# Side-chain replacements in a nanobody against an Imm33-like domain-containing protein

The target is a bacterial Imm33-like domain-containing protein.

Target sequence: MTVVSEQIKECQDQNSIPIFPLFNQMIVISEGVLEGDFVDAVRYPSPQHMTGWWLTTNLYNNDIKTLKTIHYHHLAFKRPDLIKYLALPFGFRFLSENKMIWFDEGVLS

Starting nanobody, numbered sequentially along the chain: QLQLVESGGGLVQAGGSMRLSCAASRNINNYMMGWHRQAPGKQRELVAKIFFEFTLYADSVKGRFTISRDNTKNTVYLQMNSLKVEDTAVYYCAARLVGALSAYWGQGTQVTVSS

Here is the predicted structure of the unmutated complex.
Amino acid sequence: MTVVSEQIKECQDQNSIPIFPLFNQMIVISEGVLEGDFVDAVRYPSPQHMTGWWLTTNLYNNDIKTLKTIHYHHLAFKRPDLIKYLALPFGFRFLSENKMIWFDEGVLS
Amino acid sequence: QLQLVESGGGLVQAGGSMRLSCAASRNINNYMMGWHRQAPGKQRELVAKIFFEFTLYADSVKGRFTISRDNTKNTVYLQMNSLKVEDTAVYYCAARLVGALSAYWGQGTQVTVSS
């Protein structure tokens, strides 16, 4: 099963039309994300050069200076386990530890 | 906990300019800050957001409105130029930490654009 087919399946399970991240779009991550930690993710409406995804871990302490922006393809290489969630449209959130997915309309407002 | 107070609203002629201010009771460096508006009979909509190094604007205001922040004054601004009658609304300031379930909201300031 391809990565794109997994992304489509996750979106279908959520009754959603996928919005695919593009290879050169940027993504916001906290400490721990590239190291393999469990992720709390949220997709905010964003400018065209951003995926809209913000990925944080339990190491994130609400200090925005500790966040960094990387290319989506770098994340996809380091965290292939997360890719299947990342076509979920704006407003979606997930927790990687227990694979919980939900729509949070507060994200869009 | 975090309190937001909007100011600067009022009556302005179409084509005019106005600057809204949002004063925060605490440091806002780590918050995603935004302006929203609600016109009579309509749902509240995002106008502009500033967070990290990025800004986002609603299509209806791009090129006319500019959001900015002064972290030393814990204040966020919305500079509104080339105002149109359809910009008439109550404008609300909002602050949210990344991943938070809810935002802090101000009480709003009325902007009325007359033709």
């Amino acid at each position: 099963m391809t990565v794109v087919s997994e992304q489509i399946k996750e979106c279908q399970d959520q009754n959603s039309i996928p919005i695919f991240p593009l290879f050169n779009q940027m993504i916001v991550i906290s400490e721990g994300v590239l190291e393999g930690d469990f992720v709390d993710a949220v997709r905010y409406p964003s400018p065209q050069h951003m995926t809209g995804w913000w990925l944080t871990t339990n190491l994130y302490n609400n200090d925005i200076k500790t966040l960094k922006t990387i290319h989506y393809h770098h994340l996809a290489f380091k965290r292939p386990d997360l890719i299947k969630y990342l076509a979920l449209p704006f407003g979606f959130r997930f927790l990687s530890e227990n694979k919980m997915i939900w729509f949070d309309e507060g994200v869009l407002s | 906990q975090l309190q937001l107070v909007e100011s600067g609203g009022g009556l302005v002629q179409a084509g005019g300019s106005m600057r809204l201010s949002c004063a925060a009771s605490r440091n806002i460096n780590n918050y995603m800050m935004g302006w929203h508006r609600q016109a009579p009979g309509k749902q509240r909509e995002l106008v502009a957001k500033i967070f990290f190094e990025f800004t986002l604007y609603a299509d209806s205001v791009k090129g006319r409105f500019t959001i900015s922040r002064d972290n030393t004054k814990n204040t966020v601004y919305l500079q509104m130029n080339s105002l149109k009658v359809e910009d008439t609304a109550v404008y609300y300031c909002a602050a949210r930490l990344v991943g938070a379930l809810s935002a802090y909201w101000g009480q709003g300031t009325q902007v009325t654009v007359s033709s």

Structures and binding effects here are computed, not measured, so experiments could disagree.

## M32W + E53Q

How does the starting nanobody respond to M32W + E53Q?

Prediction: The pair is predicted to be severely damaging. Binder M32, in CDR1, rests against target Y44, while binder E53, in CDR2, grazes target T69. The candidate cannot be placed reliably, perhaps because tryptophan is too bulky. The start remains the current lead.

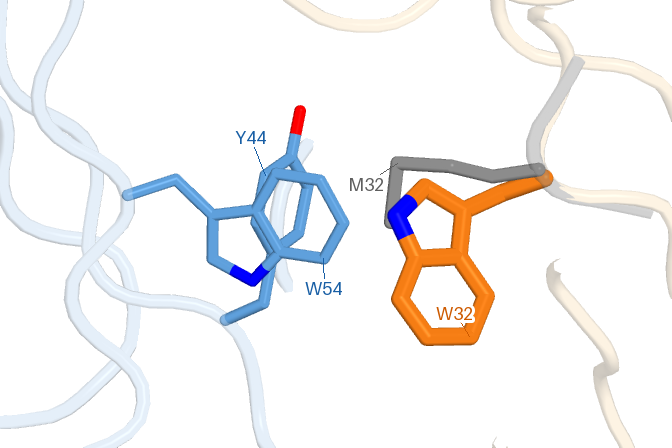
M32W overlaid on the earlier pose near target Y44 and W54, with the old side chain gray, the new orange and target residues blue. These views use one predicted model apiece and draw its polar contacts as dashes; a bond that most other predictions lack is treated as absent in the text.

## N30F + R96Q

What follows from N30F in CDR1 and R96Q in CDR3?

Prediction: Predicted affinity falls sharply. Binder N30 hydrogen-bonds to the target backbone at N62 and I64, and binder R96 does so at target G106. No dependable complex emerges, but phenylalanine's side chain cannot make such bonds, and glutamine has less reach than arginine.

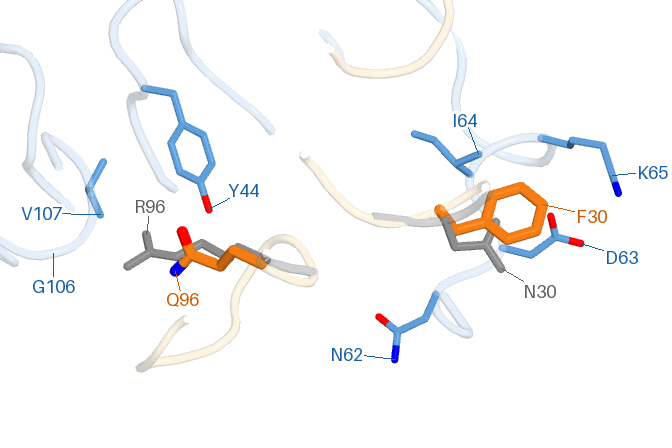
N30F + R96Q overlaid on the earlier pose near target N62, I64 and G106.

## M32Y + E53Y

Do tyrosines suit binder positions 32 and 53?

Prediction: This candidate greatly underperforms in silico, and its placement is uncertain. Flexible methionine may fit against target Y44 more easily than a large ring, although position 53 changed alongside both aromatic replacements.

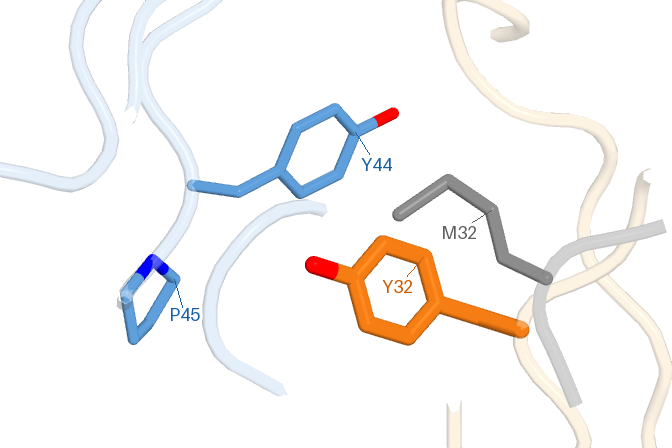
M32Y beside target Y44 and P45.

## F52M + L56V

What do F52M + L56V do in CDR2?

Prediction: Predicted binding is much weaker. Binder F52 lies against hydrophobic target residues W54, I64 and L67, and binder L56 covers target P45, S46 and P47. Losing a ring and shortening a side chain may loosen both patches, but the new contacts are unresolved.

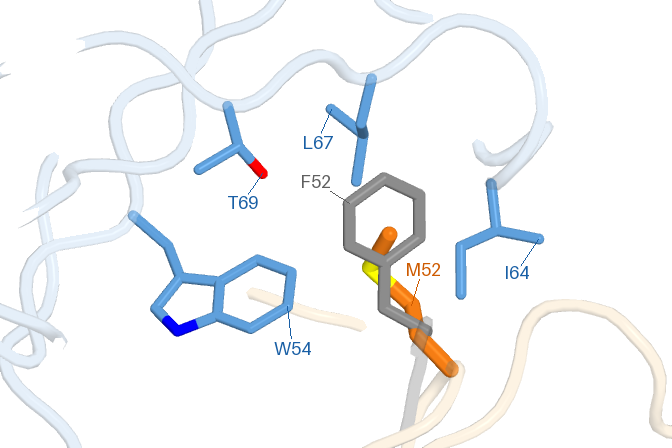
F52M among target W54, I64, L67 and T69.

## N29E + L101S

How do N29E in CDR1 and L101S in CDR3 fare?

Prediction: They are predicted to be advantageous, and both enter the current lead. Binder N29 only brushed target I64, whereas E29 forms a salt bridge with target K65. Binder S101 keeps leucine's marginal contact with target R93 and D104 and also skims G106. The charge pairing is a plausible cause, though neither replacement is tested alone.

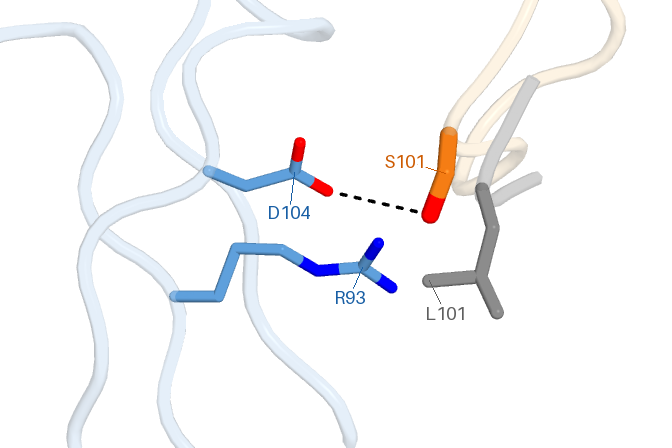
L101S near target R93 and D104.

## N30Y + A100Y

What happens when the current lead takes N30Y + A100Y?

Prediction: Predicted affinity falls steeply, with no trustworthy binding geometry. Tyrosine probably cannot reproduce binder N30's close bonds to the target backbone at N62 and I64. Binder A100, in CDR3, had no steady contact, so its share is unclear.

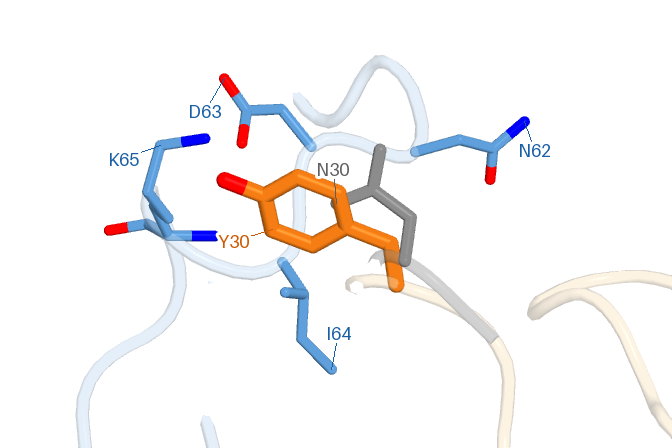
N30Y overlaid on the earlier pose near target N62 through K65.

## R96I + A100V

How does CDR3 handle the branched, nonpolar pair R96I + A100V?

Prediction: The candidate underperforms the current lead in silico. Binder R96 hydrogen-bonded to the backbone of target G106 and S109, whereas I96 merely grazes S109. Binder V100 gains a faint contact with target Y44, apparently too little to compensate.

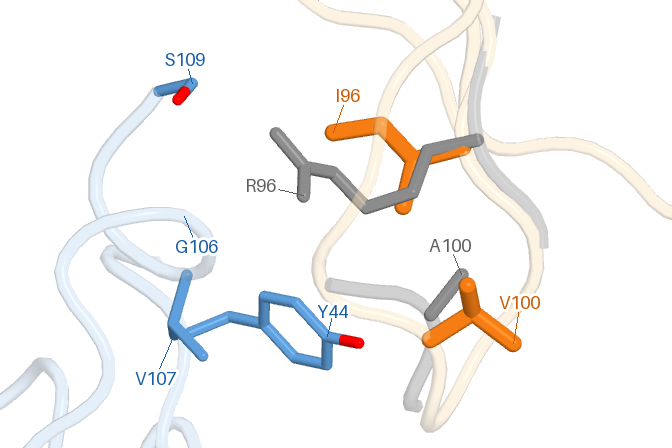
R96I + A100V near target Y44, G106 and S109.

## L56N + L97I

What is the effect of exchanging two leucines through L56N + L97I?

Prediction: Predicted binding is far weaker. Binder L56 sits against target P45 and S46, and binder L97, in CDR3, against target N62. Polar asparagine may suit the proline poorly, and isoleucine branches closer to the backbone, but the modelled complex is too uncertain to confirm either explanation.

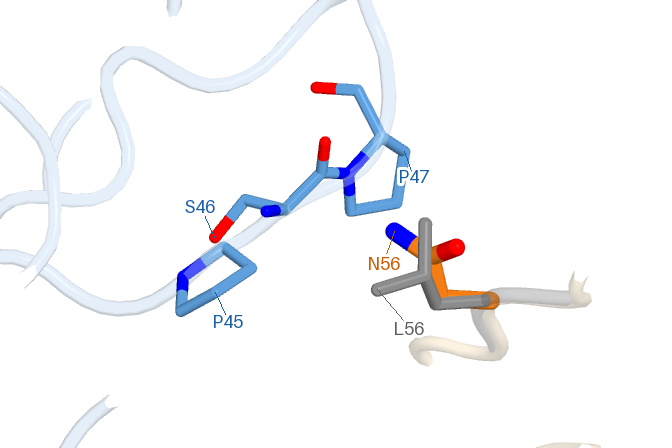
L56N overlaid on the earlier pose near target P45, S46 and P47.

## N30I + S101N

Where does N30I + S101N rank?

Prediction: It underperforms in silico by a wide margin and has no settled placement. Isoleucine is near asparagine in size but lacks the amide that bonds to the backbone of target N62 and I64, suggesting that polarity matters. The replacement of binder S101, at the interface's edge, could also contribute.

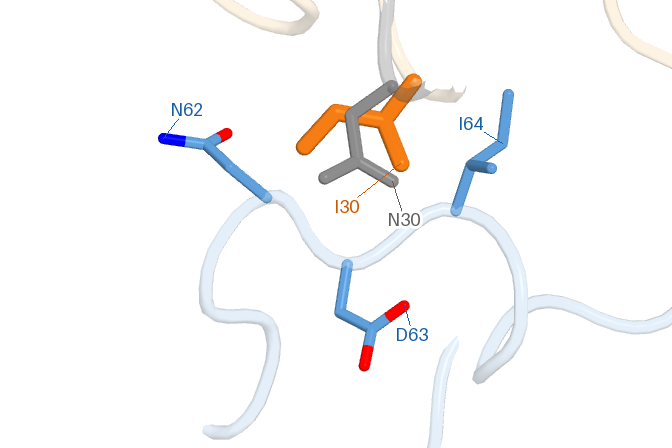
N30I overlaid on the earlier pose near target N62, D63 and I64.

## N30Y + R96S

What comes of combining N30Y with R96S?

Prediction: The combination is predicted to be highly damaging. It removes the binder side chains that grip the target backbone at N62 and I64 and at G106 and S109. Serine is probably too short to stand in for arginine, though the new geometry is unreliable.

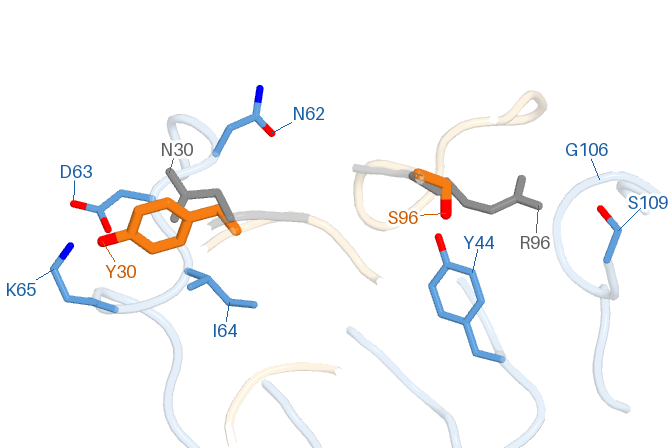
N30Y + R96S overlaid on the earlier pose near target N62, I64, G106 and S109.

## N30Y + F51M

How does N30Y behave alongside F51M in CDR2?

Prediction: Predicted affinity falls a long way, and no clear binding mode remains. Besides losing the N30 amide, the binder gives up the F51 ring that meets target W54. Every candidate with N30Y fares similarly, so F51M's own cost is unknown.

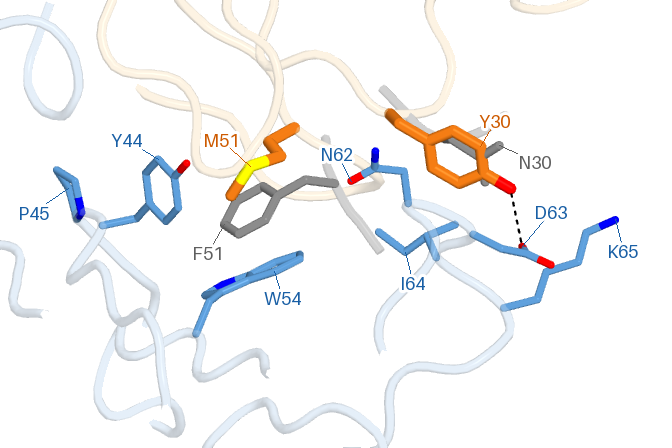
N30Y + F51M near target Y44, W54, N62 and I64.

## A100W + S101H

What do the rings of A100W + S101H bring to CDR3?

Prediction: Predicted binding is weaker. Binder H101 presses against target D104 and hydrogen-bonds to it, where serine hardly reached, and binder W100 brushes target Y44, where alanine had no stable partner. These added contacts do not explain the decline.

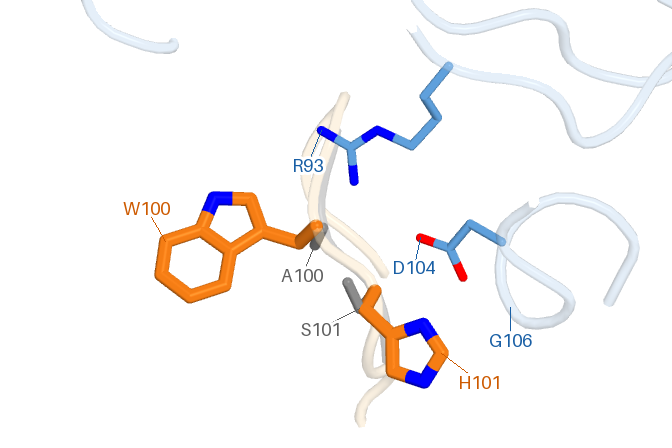
A100W + S101H with target R93, D104 and G106.

## F54Y + G99L

What results from F54Y in CDR2 and G99L in CDR3?

Prediction: Predicted affinity rises greatly, and this candidate becomes the current lead. Binder Y54 keeps phenylalanine's contacts with target P47 and M50 and adds S46. Binder G99 offered backbone hydrogen bonds to target Y44 and R93. L99 retains the latter and lays its side chain against target D40 and T56.

Binder R96 also gains a hydrogen bond to target Y44 and a salt bridge with target D104, while nearing the like charge of target R93. Leucine may fill unused space and reposition the loop, but the replacements are not separated.

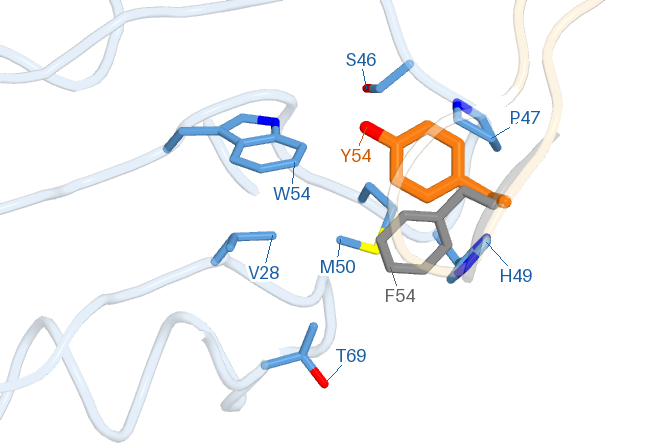
F54Y near target S46, P47, M50 and W54.

## F52L + L99G

How does the current lead respond to F52L + L99G?

Prediction: Predicted binding is much weaker. Binder F52 reached target V28, W54, I64 and L67, while the smaller L52 keeps only I64. Binder G99 regains its backbone bond to target Y44 but abandons target D40 and T56. Binder Y54 also loses target P47, and binder R96 now rests on target Y44 without a hydrogen bond. Reduced packing probably underlies the loss.

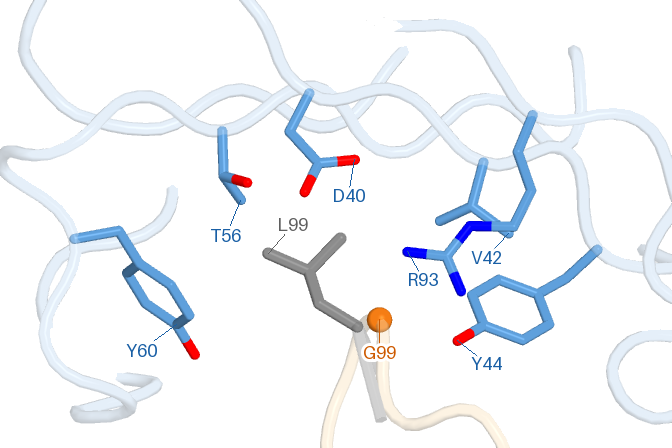
L99G near target D40, Y44, T56 and R93.

## F51A + L99G

What if L99G is paired with F51A instead?

Prediction: The pair is predicted to be damaging, though less so than the previous one. Binder A51 still meets target W54, which binder M32 and Y54 now also engage, and binder K49 bonds to the backbone of target P45. These gains may partly offset the loss of leucine's packing and of binder R96's links to target Y44 and D104.

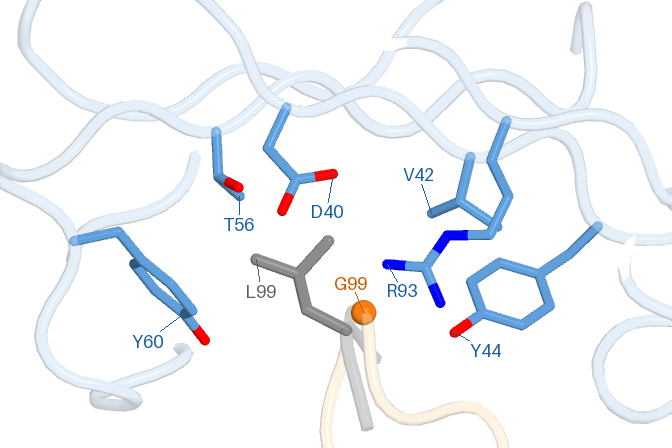
L99G with target D40, V42, Y44 and T56.

## Y54F + R96Q

With L99 in place, what does Y54F + R96Q do?

Prediction: Predicted affinity falls sharply. Binder F54 holds target P47 and M50 but loses S46. Neutral Q96 only skims target G106, forfeiting arginine's salt bridge to target D104 and hydrogen bonds to target Y44 and G106. Binder L99 adds contacts with target V42, Y44 and R93, evidently without making up the difference.

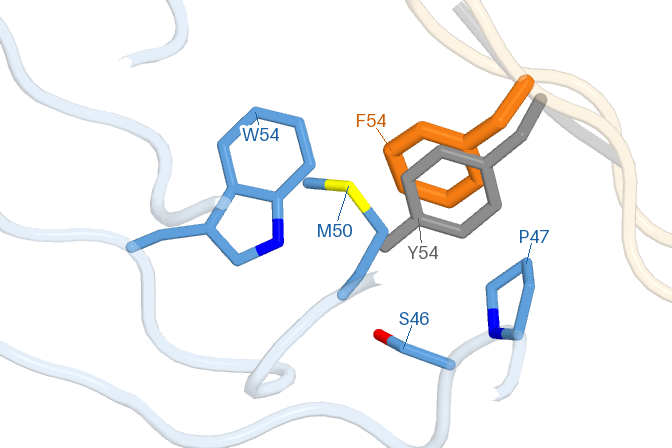
Y54F near target S46, P47, M50 and W54.

## M32I + R96Q

How does R96Q fare with M32I, leaving binder Y54 intact?

Prediction: This candidate heavily underperforms in silico. Binder I32 preserves methionine's contact with target Y44, while binder Q96 again loses arginine's polar network. R96Q is the likely common cause in this candidate and the previous one, although it never appears alone.

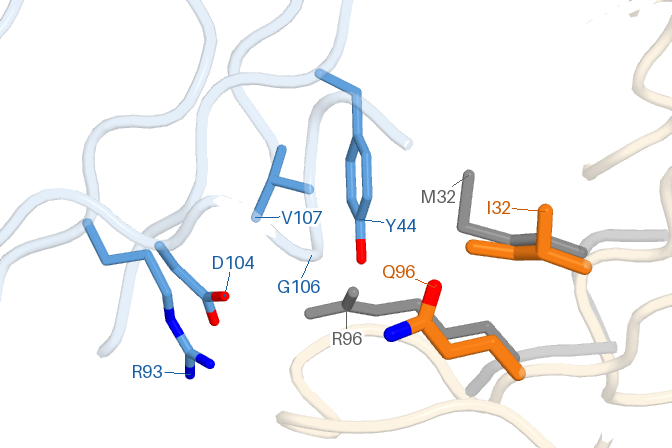
M32I + R96Q near target Y44, R93, D104 and G106.

## N30D + V98I

What is the effect of N30D in CDR1 with V98I in CDR3?

Prediction: The pair is predicted to be tolerated, ranking about level with the current lead, and is not carried forward. Binder D30 keeps a backbone hydrogen bond at target I64, loses the one at N62 and sits near negatively charged target D63. Binder I98, like valine, contacts target W54 and bonds through its backbone to target Y44. Aspartate's asparagine-like shape may preserve the fit.

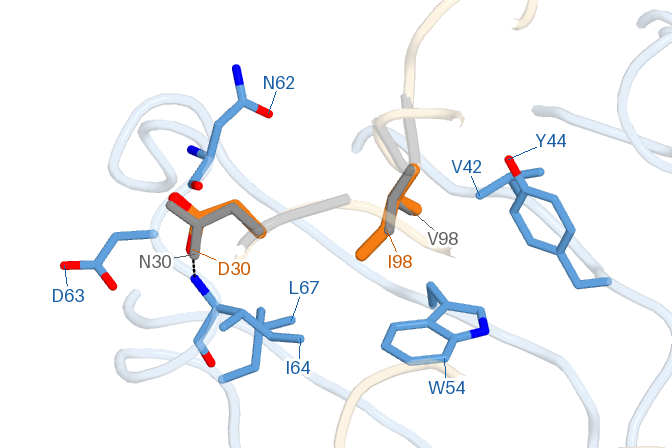
N30D + V98I near target Y44, W54, N62, D63 and I64.

## What this target wants from a binder

The best design carries N29E + F54Y + G99L + L101S, far outperforms the start in silico and has a confidently modelled interface.

Final sequence: QLQLVESGGGLVQAGGSMRLSCAASRNIENYMMGWHRQAPGKQRELVAKIFFEYTLYADSVKGRFTISRDNTKNTVYLQMNSLKVEDTAVYYCAARLVLASSAYWGQGTQVTVSS

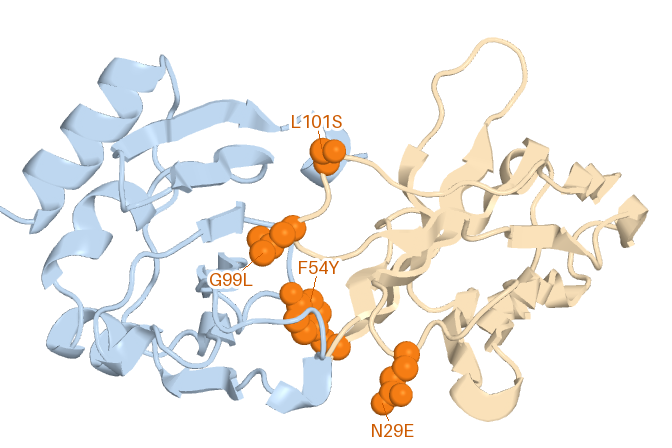
The final complex, with the target pale blue, the binder pale orange and side chains that differ from the start as orange spheres.

In CDR1, the predictions favor glutamate at binder position 29 opposite target K65, a compact polar residue at 30 against the target's N62 to I64 backbone, and methionine at 32 beside target Y44. In CDR2, they favor aromatic rings at 51 and 52 around target W54, tyrosine at 54 over target P47 and M50, and leucine at 56 by target P45. In CDR3, they favor arginine at 96 reaching target Y44, D104 and G106, valine or isoleucine at 98 against target W54, and leucine at 99 against target D40 and T56.

The predictions disfavor aromatic or nonpolar residues at binder position 30, large rings at 32, smaller side chains at 52, loss of arginine at 96 and a return to glycine at 99. Added bulk at 100 shows no predicted benefit. Because all replacements came in pairs, each single-position preference is an inference, firmest where it recurs with different partners.